Nanobody variants against a Coprococcus tetraphosphatase

The surface this binder covers is a patch of helices and adjoining loops, rich in arginine, lysine and histidine, on the symmetrical bis(5'-nucleosyl)-tetraphosphatase of Coprococcus. The binder is a nanobody (VHH) of 125 residues.

Target sequence: MMEIQEIEEMLQQKQNPHRYRHTIGVRYTSICLAMRYGEDLTKSSYAGLLHDCAKHMSGEKLLEKCRSHHLPVSDVEAKNPFLLHGRVGAWLARHRYGVEDPEILSAIEWHTTGKPDMTLLEKIVFTADYIEPGRDQAPNLAWLRQLAFTDIDQAVCEILKQTLDYLRDQGGEIDPATEVTYSYYLQKCAEDAES

Starting nanobody: QVQLQESGGGLVQAGGSLRLSCAASGRTFSDYDMGWYRQAPGKEREFVATITRGGSAEYADSVKGRFTISRDNAKNTVYLQMNSLKPEDTAVYYCAADRGLYYGPYSPGFGGFYWGQGTQVTVSS

All structures, and all verdicts on whether binding rises, falls or holds, are computed rather than measured. Numbering runs sequentially along each chain, without an antibody scheme. Every mutation is in the binder and is made on the template, meaning the best design so far.

Variant 1. Gly104, in the binder's CDR3 loop, only grazes target Arg135. If we swap in Gly104Asp, is the binder predicted to hold the target any differently? Result: Not really, and the template stays. Asp104 forms a hydrogen bond to target Tyr166, which may only repay the cost of taking a carboxylate out of water.

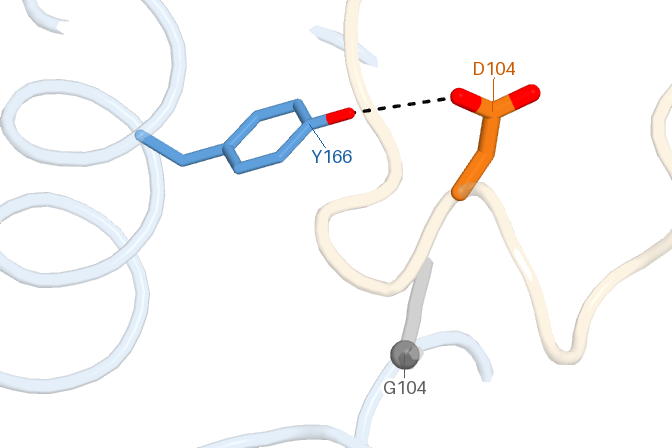
Gly104Asp beside target Tyr166, with the old binder laid onto the new pose, the old side chain gray, the new one orange and target residues blue. Dashes in these pictures mark polar contacts in a single prediction; only those that persist from model to model count as bonds in the text.

Variant 2. Asp98 in CDR3 forms a salt bridge with target Arg19. Does Asp98Gln raise predicted binding? Result: It doesn't; it lowers it sharply and is dropped. No reliable pose emerges, but a likely cause is that neutral glutamine cannot replace the charge pairing with arginine.

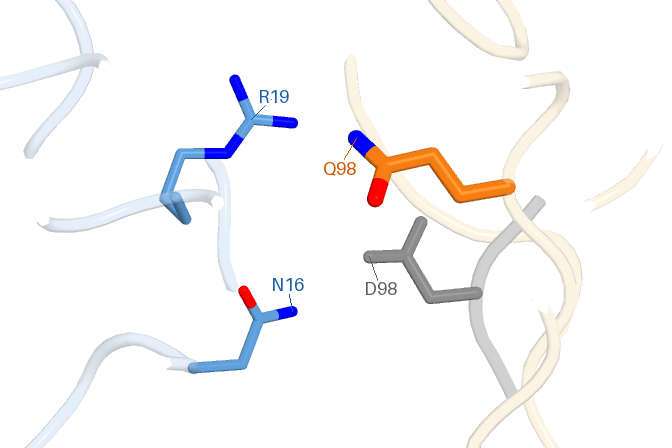
Asp98Gln with target Asn16 and Arg19.

Variant 3. Pro105 in CDR3 lightly touches target Tyr130 and Arg135. Does Pro105Ala weaken binding in the model? Result: No, binding looks unaffected, and the template is unchanged. The pose shifts, leaving Ala105 brushing target Tyr130, Thr163 and Tyr166, while binder Leu101 settles against target His22 and binder Ser107 against target Leu167. The proline ring seems dispensable here.

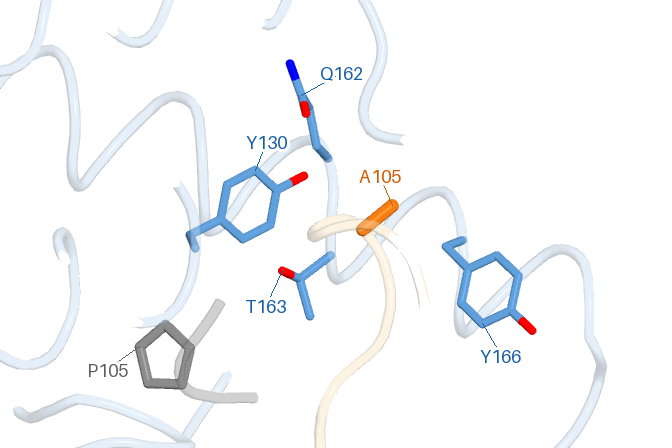
Pro105Ala overlaid in the new pose, near target Tyr130, Gln162, Thr163 and Tyr166.

Variant 4. Tyr103 in CDR3 rests against target Tyr166, and binder Pro105 skims target Tyr130 and Arg135. Could Tyr103Val with Pro105Arg boost affinity? Result: No, predicted binding stays level, and neither is kept. Val103 just reaches target Arg135, and Arg105 has only glancing contact with target Tyr130 and Thr163. Binder Leu101 gains packing against target His22, perhaps offsetting the lost aromatic contact.

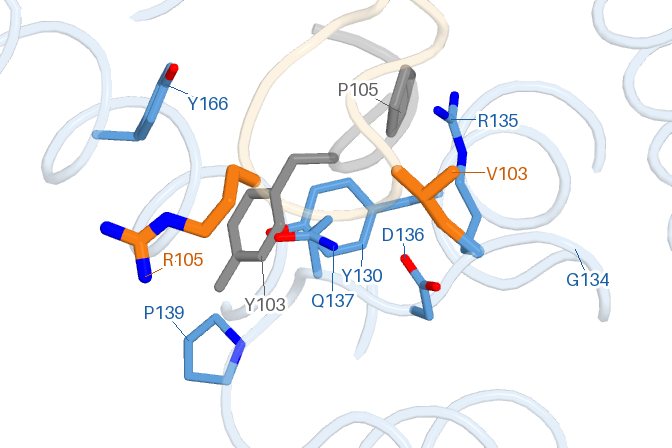
Tyr103Val and Pro105Arg overlaid in the new pose, among target residues including Tyr130, Arg135 and Tyr166.

Variant 5. Phe113 in CDR3 lies against target His56, while binder Pro105 has its faint contact with target Tyr130 and Arg135. Can Pro105His with Phe113Ser be regarded as beneficial for engaging the target? Result: No, the pair is predicted to be highly detrimental and is discarded. The model finds no dependable pose. Losing the phenyl ring is a plausible cause, though histidine may also fit poorly, and neither mutation is tested alone.

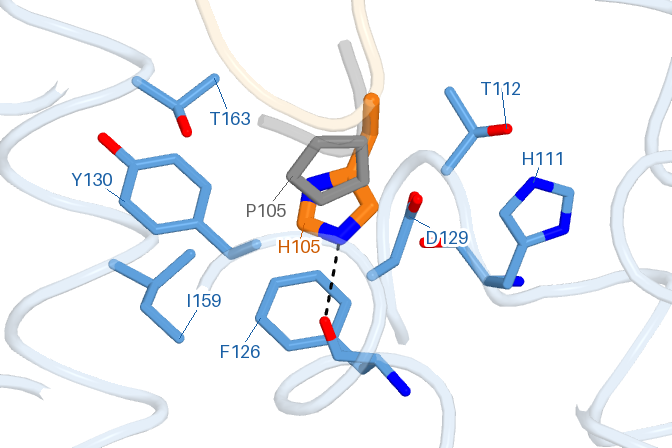
Pro105His among target residues including His111, Thr112, Asp129 and Tyr130.

Variant 6. Glu58 in CDR2 leans on target Pro17 and forms a salt bridge with target Arg21. Can you tell whether Glu58Phe improves or worsens predicted binding? Result: It worsens it greatly, so Glu58 stays. There is no trustworthy pose to inspect. A ring could in principle lie against proline, but it offers the arginine no opposite charge, which probably matters more.

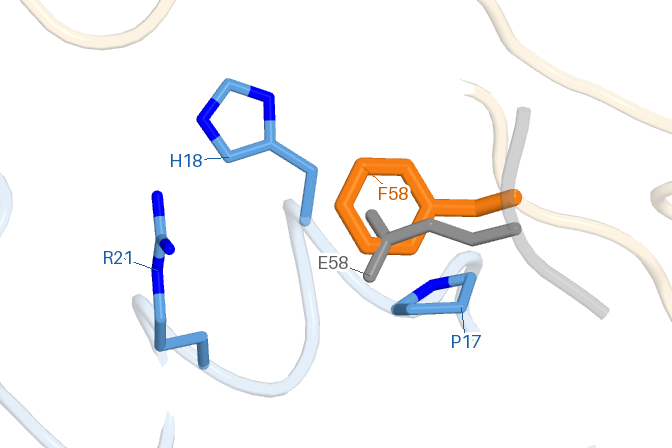
Glu58Phe with target Pro17, His18 and Arg21.

Variant 7. The template's Glu58 still meets target Pro17 and Arg21. If we swap in Glu58Tyr, does the modelled hold on the target change? Result: Yes, the binder is predicted to lose much of its hold, and the mutation is set aside. The pose is again uncertain. Tyrosine's hydroxyl can form hydrogen bonds, but it appears to be no substitute for a carboxylate.

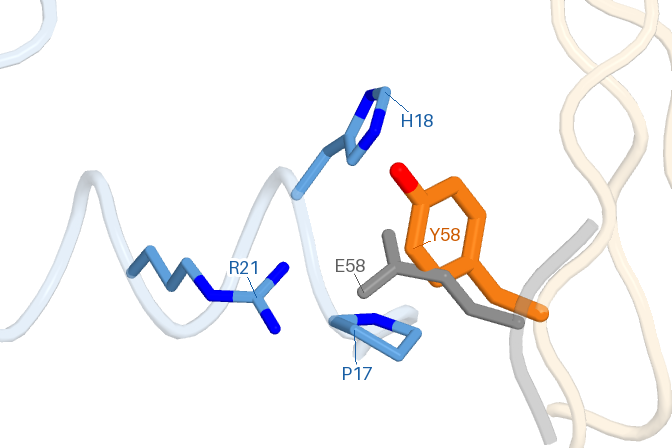
Glu58Tyr with target Pro17, His18 and Arg21.

Variant 8. Thr50 in CDR2 sits against target Asn16. Does Thr50Tyr raise predicted binding? Result: It does, and this variant becomes the template. Tyr50 spreads across target Asn16, Pro17 and His18 and hydrogen-bonds to His18, while binder Asp98 gains a hydrogen bond to target Asn16. The large ring probably covers surface that threonine is too short to reach.

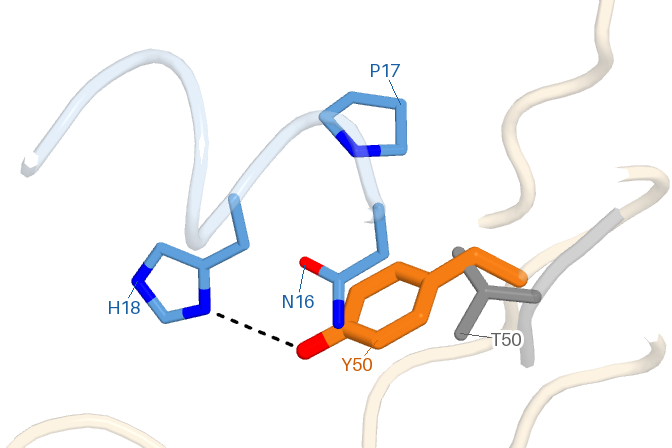
Thr50Tyr with target Asn16, Pro17 and His18.

Variant 9. In the new template, Pro105 lies loosely near target residues including Lys55, Asp129 and Arg135. Does Pro105Asp weaken computed binding? Result: No, it looks unaffected, and proline is retained. Asp105 makes a salt bridge with target Lys55, but binder Tyr102 loses its backbone hydrogen bond to target Arg135. The gain and loss may cancel.

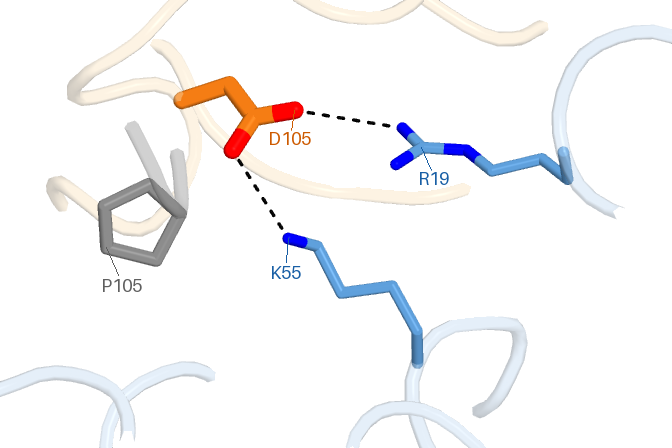
Pro105Asp overlaid in the new pose, with target Arg19 and Lys55.

Variant 10. Binder Tyr103 now nestles among target Tyr130, Gln137, Ala138, Pro139 and Tyr166, while binder Gly104 hardly meets target Tyr130 and Arg135. Could Tyr103His with Gly104Glu boost affinity? Result: Yes, the pair is predicted to boost binding, and both enter the template. His103 hydrogen-bonds to target Tyr166, and Glu104 forms salt bridges with target Arg19 and Lys55, despite the nearby negative charge of target Asp52. Binder Phe47, Leu101 and Tyr106 gain contacts, while the hydrogen bonds from Tyr50 to target His18 and from Tyr102 to target Arg135 disappear. Glutamate may reach basic residues that the shorter aspartate of variant 1 does not, but the templates differ, and neither mutation can take sole credit.

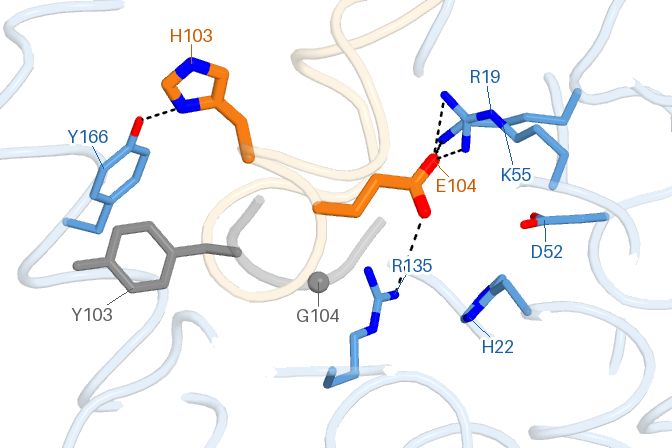
Tyr103His and Gly104Glu overlaid in the new pose, with target residues including Arg19, Asp52, Lys55 and Tyr166.

Variant 11. Binder Pro105 now presses against target Tyr130 and Arg135. Can Pro105Val be regarded as beneficial for engaging the target? Result: No, it is predicted to be inconsequential and is not carried forward. Val105 touches the same residues, suggesting that one small nonpolar side chain serves as well as another.

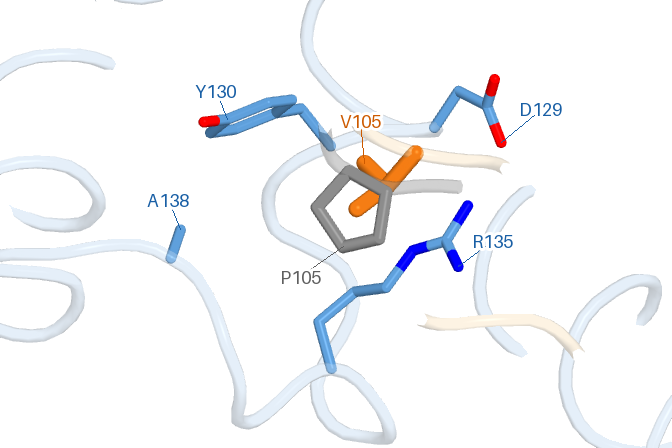
Pro105Val with target Asp129, Tyr130, Arg135 and Ala138.

Variant 12. Binder Asp98 has a hydrogen bond to target Asn16 alongside its salt bridge with target Arg19. Can you tell whether Asp98Ser improves or worsens predicted binding? Result: It worsens it severely, and Asp98 remains. The model cannot place the binder with confidence. Since both a smaller and a longer neutral polar residue fare badly, the negative charge is probably what this position needs.

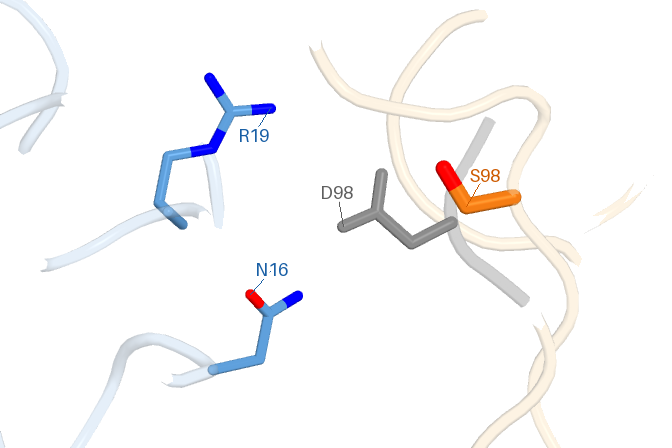
Asp98Ser with target Asn16 and Arg19.

Variant 13. Leu101 in CDR3 lies along a target helix at His18, Arg19 and His22. If we swap in Leu101Pro, does the binder hold on any differently? Result: Yes, it is predicted to hold on better and becomes the template. Pro101 keeps that packing and adds a backbone hydrogen bond to target Arg135, against which binder Tyr102 now also rests. Proline restricts backbone rotation and may steady the loop in a shape that suits the site.

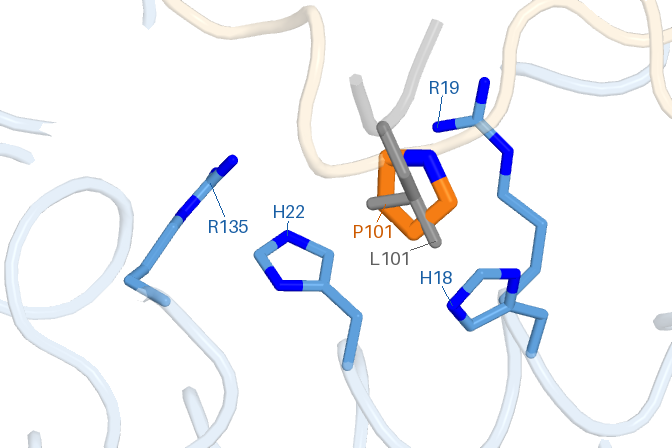
Leu101Pro with target His18, Arg19, His22 and Arg135.

Variant 14. Gly100 in CDR3 grazes target Arg19, and binder Pro101 engages target His18, Arg19, His22 and Arg135. Does Gly100Asn with Pro101Ser raise predicted binding? Result: It doesn't; it lowers it steeply, and the template stands. Asn100 hydrogen-bonds to target His18, but Ser101 is left merely brushing target Tyr166. Binder Tyr37, Phe47 and Phe113 lose contacts, although Tyr106 gains packing against target Thr163. The loop seems to lose its seat on the helix, and either mutation could contribute.

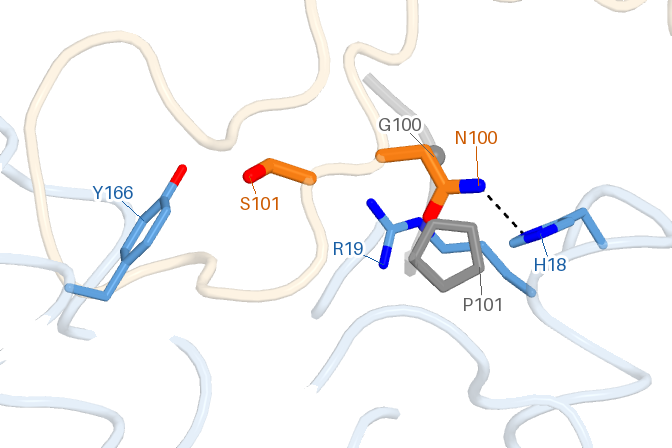
Gly100Asn and Pro101Ser with target His18, Arg19 and Tyr166.

Variant 15. Binder Pro101 sits on that same helix, and binder Phe113 contacts target Arg19 and His56. Does Pro101Tyr with Phe113Ala weaken modelled binding? Result: Yes, by a wide margin, so neither is kept. Tyr101 retains contact with target His18 and His22 and the backbone bond to Arg135, while Ala113 only skims the surface around target His56. Neither position now packs against target Arg19, and binder Tyr37, Phe47 and Tyr102 lose contacts too. Uncovering Arg19 and His56 may explain the drop, though the mutations' effects cannot be separated.

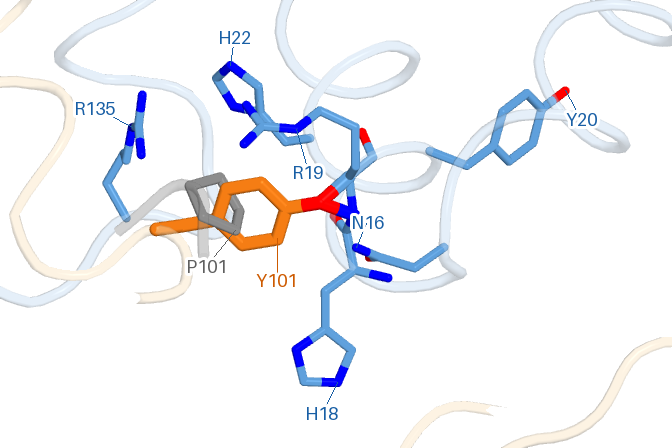
Pro101Tyr among target residues including His18, Arg19, His22 and Arg135.

Variant 16. Binder Glu104 pairs with target Arg19 and Lys55 and, like the helix-facing Pro101, makes a backbone hydrogen bond to target Arg135. Could Pro101Leu with Glu104Ala boost affinity? Result: No, predicted binding falls heavily, and the template is unchanged. Leu101 touches target Arg19 and His22 and keeps the backbone bond, so that bond does not require proline. Ala104 has no salt bridges and scarcely reaches target Arg135. Variant 13 already ranks leucine below proline, and removing the charge probably adds to the loss.

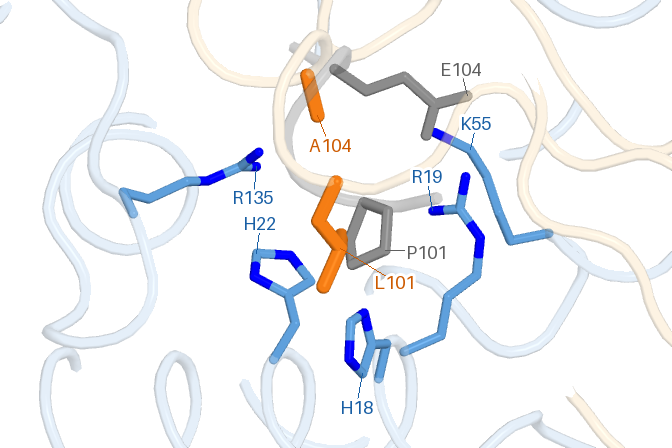
Pro101Leu and Glu104Ala with target His18, Arg19, His22, Lys55 and Arg135.

The best design overall is variant 13, which carries Thr50Tyr, Leu101Pro, Tyr103His and Gly104Glu. It is predicted to bind far better than the starting nanobody, and its interface is modelled with confidence.

Final sequence: QVQLQESGGGLVQAGGSLRLSCAASGRTFSDYDMGWYRQAPGKEREFVAYITRGGSAEYADSVKGRFTISRDNAKNTVYLQMNSLKPEDTAVYYCAADRGPYHEPYSPGFGGFYWGQGTQVTVSS

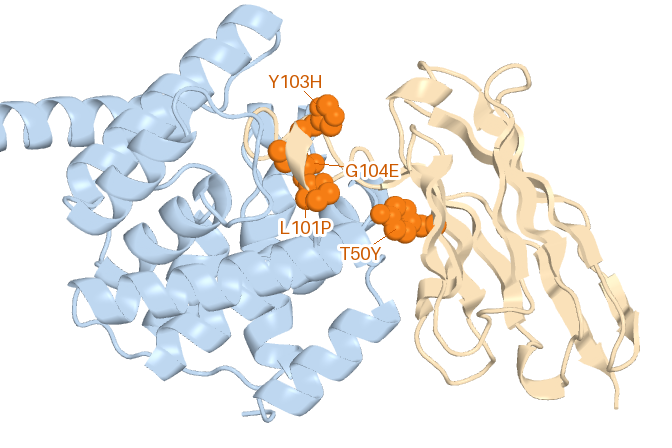
The whole final complex, with the target pale blue, the binder pale orange and the side chains that differ from the start as orange spheres.

The predictions favor a binder that meets this target's basic residues with acidic ones: Asp98 for target Arg19, Glu58 for target Arg21, and Glu104 for target Arg19 and Lys55. Single mutations support Asp98 and Glu58, whereas the case for Glu104 rests on paired changes.

They also favor close coverage of the target from Asn16 to His22, with a broad tyrosine ring at binder position 50 and a compact, rigid proline at 101. An aromatic ring at 113, against target Arg19 and His56, probably matters too. Framework residues Tyr37, Glu44, Phe47 and Trp115 and CDR3 residues Tyr102 and Tyr106 add modelled contacts, but no variant tests them.

Position 105 tolerates several kinds of side chain without predicted gain, and position 103 does not appear to need tyrosine. The changes to avoid, by these predictions, are neutral replacements at 58 or 98 and combinations that remove Pro101, Glu104 or Phe113. A new hydrogen bond or salt bridge does not by itself promise better predicted binding, so weigh it against what the rest of the interface gives up.